The target is the chemotaxis protein CheX: MTNASPIEAEYLDSIVSTVWESLFGEPTVATPASPAPPDSVRAQVDIRGSWSGSVVVSCTRDVASGLTRDLLALPPDLPPAPDEVRDALGEIANIVAGNVKSLLPDHATLGLPEVHQDGSAEPSGPDTVAATYLATAGNLRVAVTTLEDPR

The starting nanobody, numbered sequentially along its chain, is: QVQLQESGGGLVQAGGSLRLSCAASGRGFKKMNMGWFRQAPGKEREFVTAISWKGGSTNYADSVKGRFTISRDNAKNTAYLQMNSLKPEDTAVYYCAGNFGIIGTSEHFYNYWGQGTQVTVSS

Structure prediction before any mutation:
Amino acid sequence: MTNASPIEAEYLDSIVSTVWESLFGEPTVATPASPAPPDSVRAQVDIRGSWSGSVVVSCTRDVASGLTRDLLALPPDLPPAPDEVRDALGEIANIVAGNVKSLLPDHATLGLPEVHQDGSAEPSGPDTVAATYLATAGNLRVAVTTLEDPR
Amino acid sequence: QVQLQESGGGLVQAGGSLRLSCAASGRGFKKMNMGWFRQAPGKEREFVTAISWKGGSTNYADSVKGRFTISRDNAKNTAYLQMNSLKPEDTAVYYCAGNFGIIGTSEHFYNYWGQGTQVTVSS
């Protein structure tokens, strides 16, 4: 695991499926990663340690609202507040990042979630592992990108 | 954000029993995997037991098998640790821990932690 990405696609799929079962009581279906639509919301959590990288969860505003309603147990027709959506998507990203961290050989730390609702770009690189996951609320992109060690 | 709070610790004679509780609270509580760790004076925190949110998978440290039982009540968002046949070596601060997703026996699987409750077993 030295100097290599800790996550292959099969591990990412397993993490997302296990997290979804725990949070929402449902499985997910992995598909090849799709580009994020223009109206996407994304949450990013950085991992710092012997390996450093970012975990990003992205989905449309409608999907993010659906996930928020499920997570907070809101009525089906109640639109969540913007801060509720931010908090819910951030928590999902934090949980996924925690599971990625659990696979690392050494201790690592998670940064605070950063949530962007303005369509800004996510981190990318040649060693990104990503997929799109089909769930009841809609499609969710999850990406794990290795960050270059700054010098 | 989910918060965990332990209760039920105290002083007990060797051979006695205690039941610890860990209540999970937070807006829109989710189905959390839960575990117990303990830290004796001068020692590293060690795994005691864990239970999946579905309640079908449990795991116990060898030192407590047959004496301790983990259970959960999902309606109350609470996990329980029944500790029987207590020994002075069980003296420790007991911590409730939780996560969503993958469950394991190392501390780094658990992202949510309570403040701890003292258990003292006198000989």

Every statement about binding here comes from a computed assessment of a predicted structure, and nothing has been measured.

What happens when Asn111→Leu puts a hydrophobic side chain into the nanobody's CDR3 loop? Predicted affinity falls. The original asparagine only grazes Gly98 and Lys101 of CheX, and the mutant cannot be placed on the target with confidence, so the contacts offer no explanation. The starting design remains the current lead.

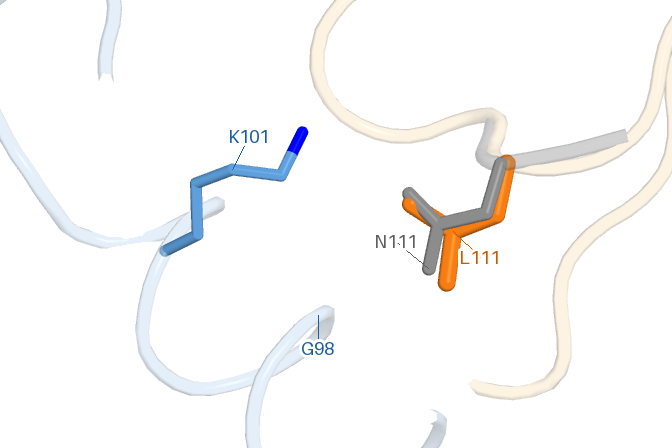
Asn111→Leu is overlaid on the earlier pose near CheX Gly98 and Lys101, with the old side chain gray, the new one orange and target residues blue. Dashes in these pictures mark polar contacts in a single prediction; the text counts only contacts that most of the models share.

How does the complex respond to Trp53→Ser in CDR2? This mutation is predicted to destabilize it, and tryptophan stays. The large ring rests against Glu21 and Ser22 on a target helix, a surface that serine is probably too small to cover, although the mutant yields no reliable pose to check.

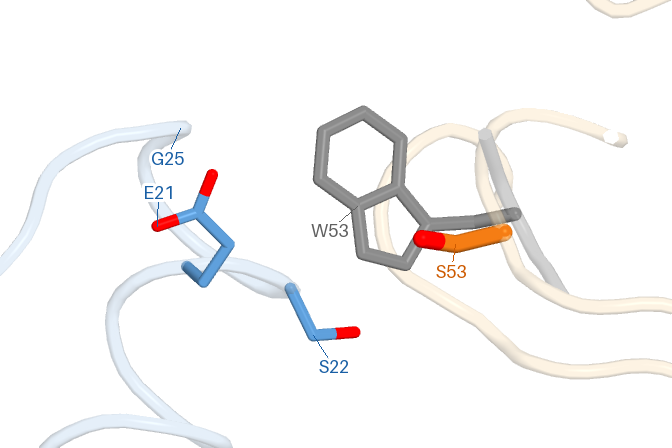
Trp53→Ser is overlaid on the earlier pose beside CheX Glu21, Ser22 and Gly25.

What does an aromatic ring do in CDR3, with Gly101→Phe? It lowers predicted affinity and is dropped. The glycine lies just within reach of the target's Thr18, Val19, Ser22 and Asn99. The mutant's placement is uncertain, but a backbone this close to CheX plausibly leaves little room for a side chain.

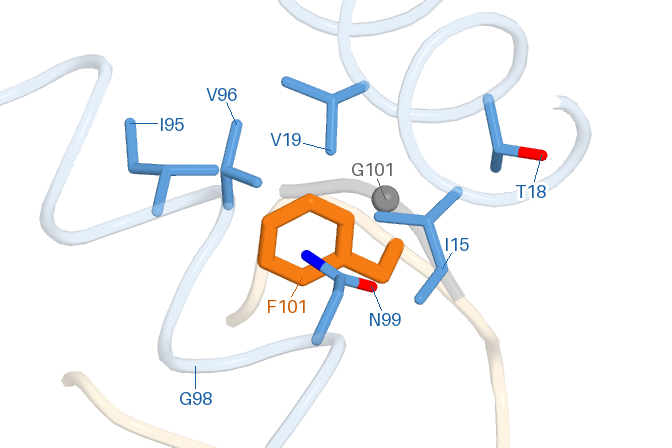
Gly101→Phe is overlaid on the earlier pose among CheX residues including Thr18, Val19, Ile95 and Asn99.

And what of Gly28→Leu, in CDR1? It is predicted to stabilize the complex, and this mutant becomes the current lead. Where glycine only brushes the target's Leu71 and Leu72, leucine packs against Leu71, pairing two hydrophobic side chains. Nearby, binder Arg27 gains a hydrogen bond to the backbone of CheX Leu72, while binder Lys31 settles against CheX Ser22 and bonds to the Leu23 backbone. The benefit may therefore be spread along the loop.

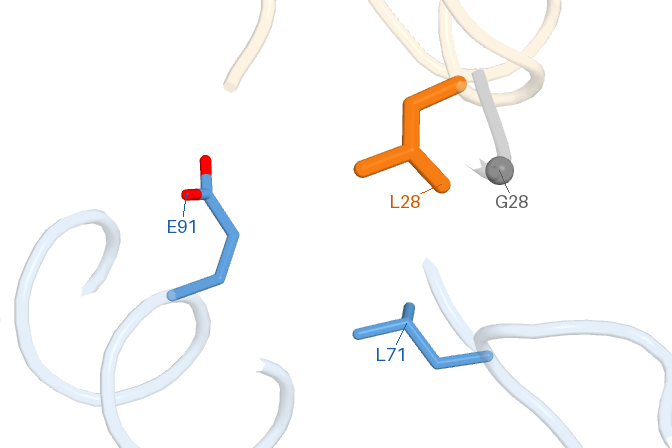
Gly28→Leu is shown by CheX Leu71 and Glu91, with the old binder overlaid on the new pose.

What follows if Asn111→Gly removes a side chain altogether? Predicted affinity drops, so the current lead is unchanged. In that lead, Asn111 leans on target Gly98 and hydrogen-bonds to its backbone and to Lys101, whereas glycine keeps no lasting contact. Binder Ile102, His108 and Tyr112 also lose interactions with CheX Asn99, Ser102 and Asn94, respectively. New packing between binder Arg27 and target Ala73 apparently cannot compensate.

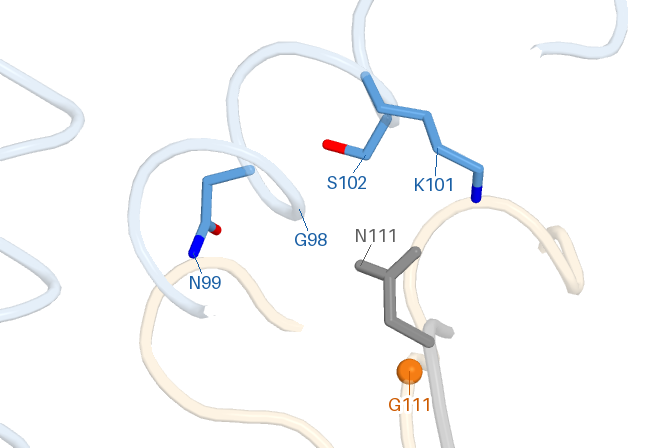
Asn111→Gly is shown with CheX Gly98, Asn99, Lys101 and Ser102.

How does a single methyl group fare, added by Gly101→Ala? The modelled complex is less stable, and glycine is retained. Alanine packs against the target's Thr18 and Val19, which glycine only skims, so the contacts alone do not account for the result. The loop may need glycine's small size or its unusual freedom of backbone angles.

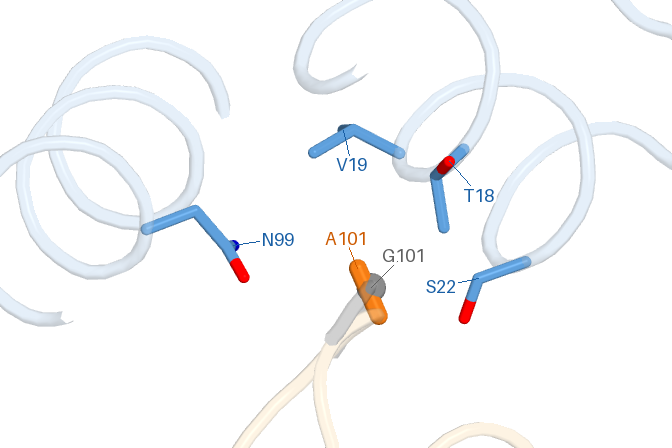
Gly101→Ala is shown with CheX Thr18, Val19, Ser22 and Asn99.

What comes of trading a ring for an amide in CDR3, with His108→Asn? Predicted affinity rises, and the mutation joins Leu28 in the current lead. Histidine directs its packing and hydrogen bonds at target Ser102. Asparagine instead bonds through its own backbone to CheX Lys101 and reaches the backbone of Leu104 and Asp106 in a target loop. A compact amide that both donates and accepts hydrogen bonds seems well suited to this exposed main chain. Elsewhere, binder Ile102 shifts its packing from target Asn99 to Thr18, and binder Asn111 loses its bond to target Gly98.

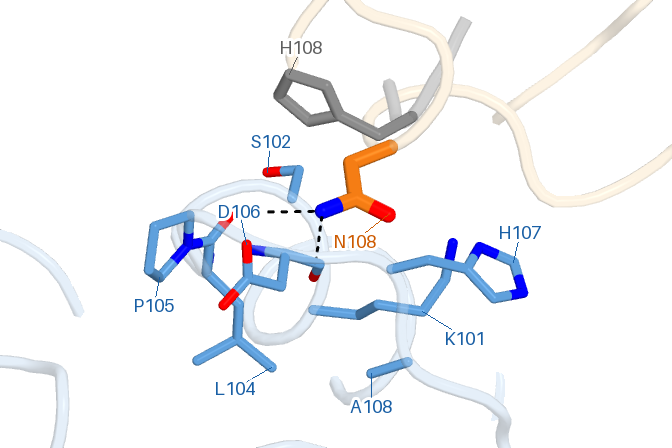
His108→Asn is shown beside CheX Lys101, Ser102 and the stretch from Leu104 to Ala108.

What does Asn111→Leu do in a binder that carries Leu28 and Asn108? Here it is predicted to stabilize the complex, and it is carried forward. The asparagine is again in only faint contact with CheX Gly98 and Lys101, while leucine lies against Asn94 and Ile95, the latter a natural hydrophobic partner. The same mutation lowers predicted affinity in the starting design, so its value depends on the rest of the binder. Perhaps the intervening changes seat CDR3 where leucine can reach this helix.

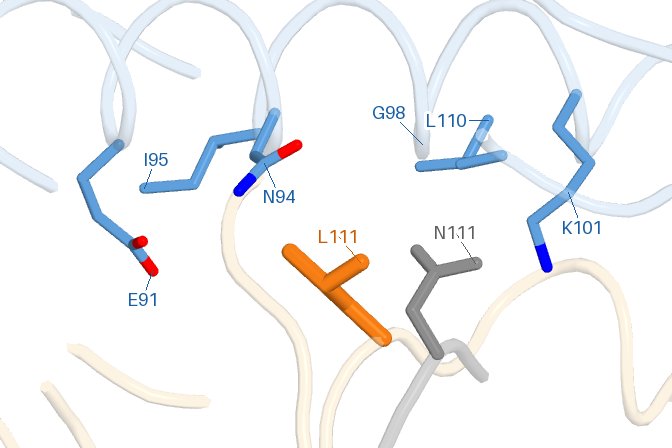
Asn111→Leu is shown among CheX residues including Asn94, Ile95, Gly98 and Lys101.

How is a long, positively charged side chain received, with Asn108→Arg? Predicted affinity falls sharply, and asparagine stays. Arginine preserves the hydrogen bonds to target Lys101 and Leu104 and adds packing and a bond at Ser102. However, it gives up the bond to the Asp106 backbone and the packing on Lys101. Those losses may be responsible, possibly compounded by a positive charge close to that lysine.

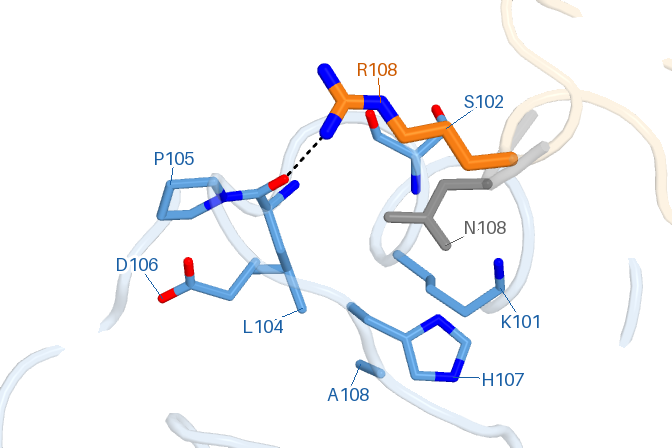
Asn108→Arg is shown with CheX residues including Lys101, Ser102, Leu104 and Asp106.

What if Gly101→Thr supplies a small polar side chain? This is predicted to destabilize the complex severely, so it is set aside. Threonine packs against target Thr18 and Asn99 and hydrogen-bonds to the latter, and binder Leu28 and Tyr112 gain contacts too. Yet the backbones of binder Phe100 and Ile102 both lose their bonds to that same Asn99, and binder Trp53 lifts off target Ser22. Together with the alanine and phenylalanine results, this suggests that a side chain here disturbs the loop's close fit.

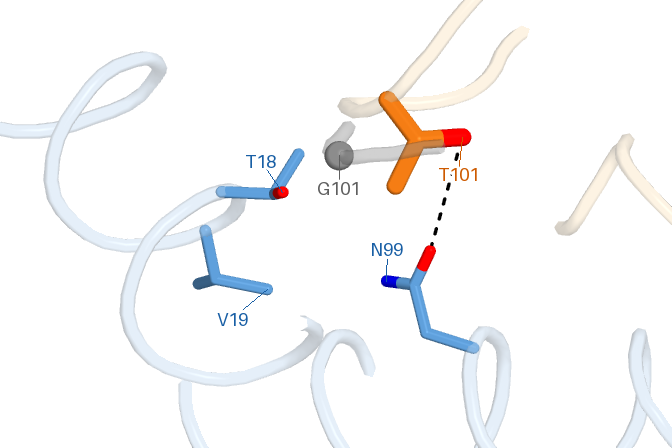
Gly101→Thr is shown with CheX Thr18, Val19 and Asn99.

Next door, what is the effect of Phe100→Val? Predicted affinity increases, and valine enters the current lead. Like phenylalanine, it sits against the target's Leu23 and Ile95 and bonds through its backbone to CheX Asn99. Binder Trp53 gains a hydrogen bond to target Ser22, while binder Lys31 loses its backbone bond to that serine and binder Leu28 leaves target Leu71. These exchanges give no clear explanation, though the smaller hydrophobic group may fit the patch more comfortably.

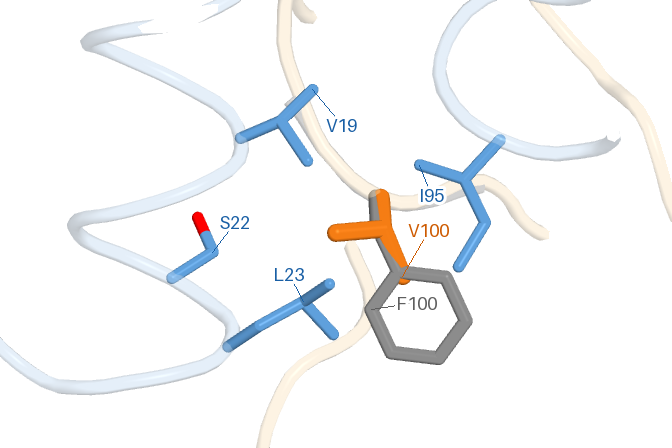
Phe100→Val is shown with CheX Val19, Ser22, Leu23 and Ile95.

How does Tyr110→His, another CDR3 mutation, turn out? It is predicted to destabilize the complex and is not kept. Either residue makes only glancing contact with target Lys101, so the interface does not reveal why. Tyrosine might help to support the loop's own shape.

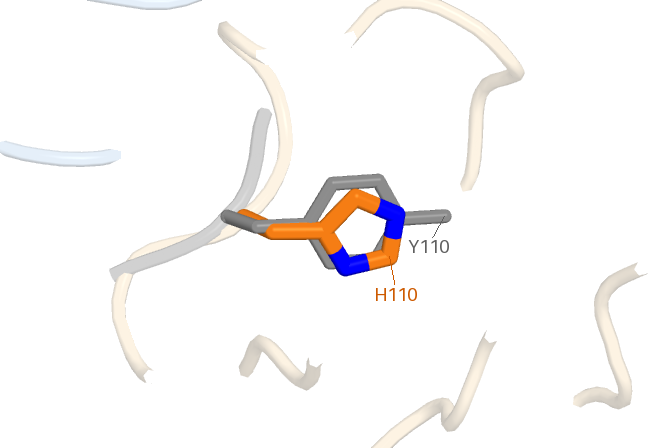
Tyr110→His is shown with no CheX residue close enough to be drawn.

What happens when Phe109→Asp replaces a ring with an acid? Predicted affinity is about the same, and the current lead keeps phenylalanine. The ring packs against target Ser102, which aspartate scarcely reaches. Binder Asn108 loses its bond to the CheX Leu104 backbone, but the target's Asn99 gains a hydrogen bond from the binder's own Asn99 and packing from binder Ile102. The gains and losses may roughly cancel.

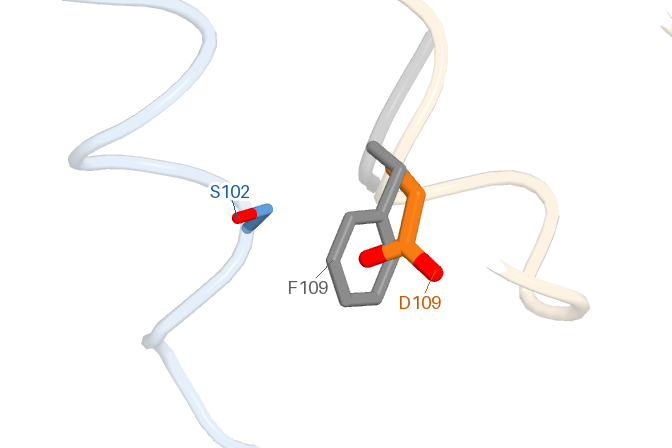
Phe109→Asp is shown beside CheX Ser102.

Over in CDR2, what does Ser52→Asn bring? The predicted stability of the complex hardly moves, and serine remains. Neither side chain holds a consistent contact with CheX, which probably explains the indifference. Binder Arg27 picks up packing against target Ala73, with no evident benefit.

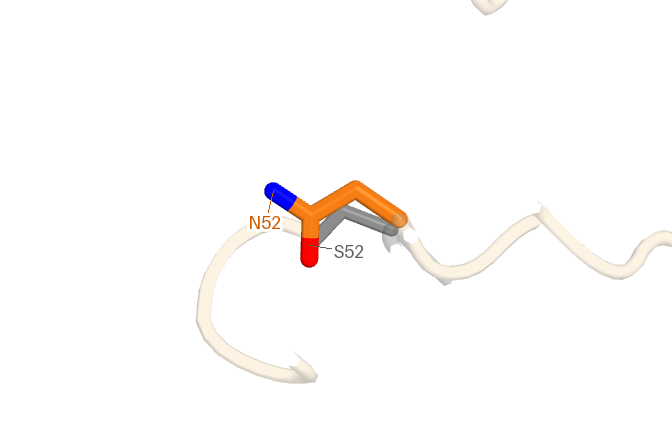
Ser52→Asn is shown without target residues, as none lies near enough to draw.

How does the binder fare when Lys30→Ser removes a charge from CDR1? Predicted affinity is essentially unchanged, and the mutation is not adopted. In the starting design, Lys30 touches the target's Leu23 and Leu71 and bonds to the Leu71 backbone. In the current lead it has no persistent partner on CheX, and serine finds none either. A residue's role can evidently shift as other positions change.

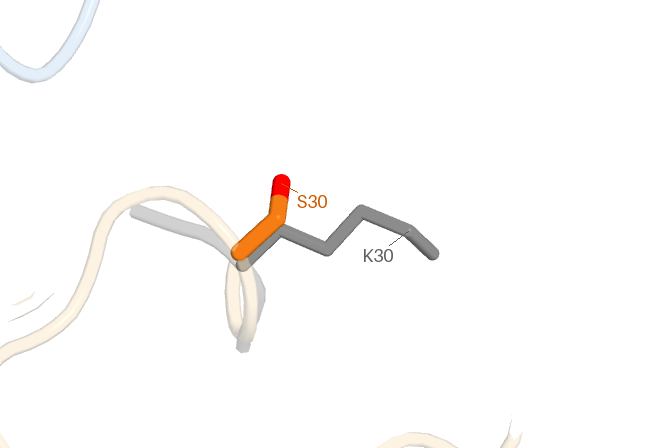
Lys30→Ser is shown with no target residue within drawing range.

What results from Val100→Gly? Predicted affinity drops steeply, so valine holds its place. Glycine maintains the backbone hydrogen bond to target Asn99 but has nothing to pack against Leu23 and Ile95. Binder Trp53 and Asn108 also lose bonds to CheX Ser22 and Leu104, respectively, while Leu28 and Lys31 in CDR1 return to earlier contacts. Since both valine and phenylalanine cover the hydrophobic patch, leaving it bare is the likely cost.

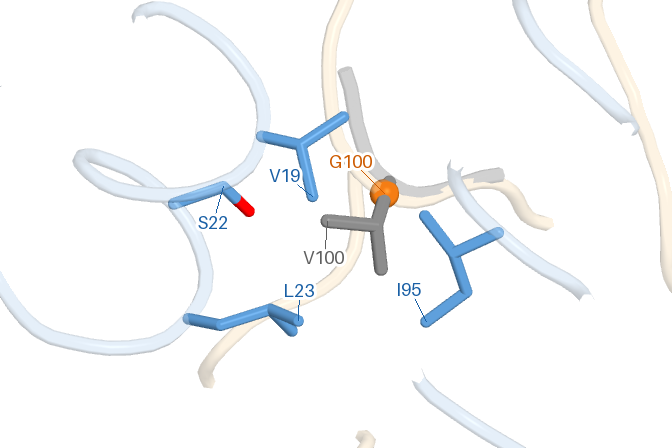
Val100→Gly is shown with CheX Val19, Ser22, Leu23 and Ile95.

What does restoring the original residue through Asn108→His do in this setting? It is predicted to destabilize the complex, and asparagine is retained. Histidine keeps the backbone bond to target Lys101 but loses the packing there and the bonds to the Leu104 and Asp106 backbones. Binder Val100 gains contact with target Val19, seemingly too little to offset this. Of the residues tried at position 108, only asparagine bonds to CheX Asp106.

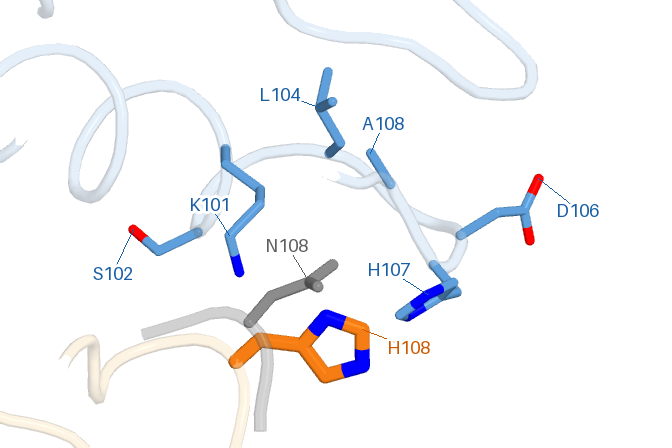
Asn108→His is shown with CheX residues including Lys101, Ser102, Leu104 and Asp106.

The best design overall carries Gly28→Leu + Phe100→Val + His108→Asn + Asn111→Leu. Its interface is modelled with confidence, and its predicted affinity is far above that of the starting nanobody.

Its sequence is: QVQLQESGGGLVQAGGSLRLSCAASGRLFKKMNMGWFRQAPGKEREFVTAISWKGGSTNYADSVKGRFTISRDNAKNTAYLQMNSLKPEDTAVYYCAGNVGIIGTSENFYLYWGQGTQVTVSS

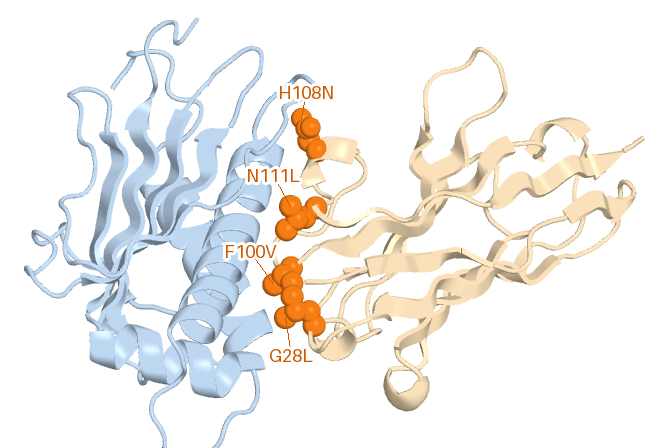
The whole final complex is shown with CheX pale blue, the nanobody pale orange and the side chains that differ from the start as orange spheres.

Against CheX, the predictions favor a CDR3 that combines compact hydrophobic side chains with backbone hydrogen bonds. Binder Val100 covers the target's Leu23 and Ile95, binder Ile102 lies on its Ile15 and Thr18, and both bond through their backbones to target Asn99, with glycine preferred between them. Position 108 does best with a short amide facing the backbone of CheX Leu104 and Asp106. Once Leu28 and Asn108 are present, leucine is favored at 111, against target Asn94 and Ile95, while binder Tyr112 engages target Glu91.

In the other loops, the predictions favor tryptophan at 53 against CheX Ser22, and leucine at 28, which ends up against CheX Glu91. Binder Arg27 and Lys31 add bonds to the target backbone at Leu72 and Leu23. Binder positions 30, 52 and 109 tolerate the substitutions tried. The changes to avoid, on these predictions, are adding a side chain at 101, stripping 100 or 111 to glycine, placing arginine or histidine at 108, shrinking Trp53 to serine and replacing Tyr110 with histidine.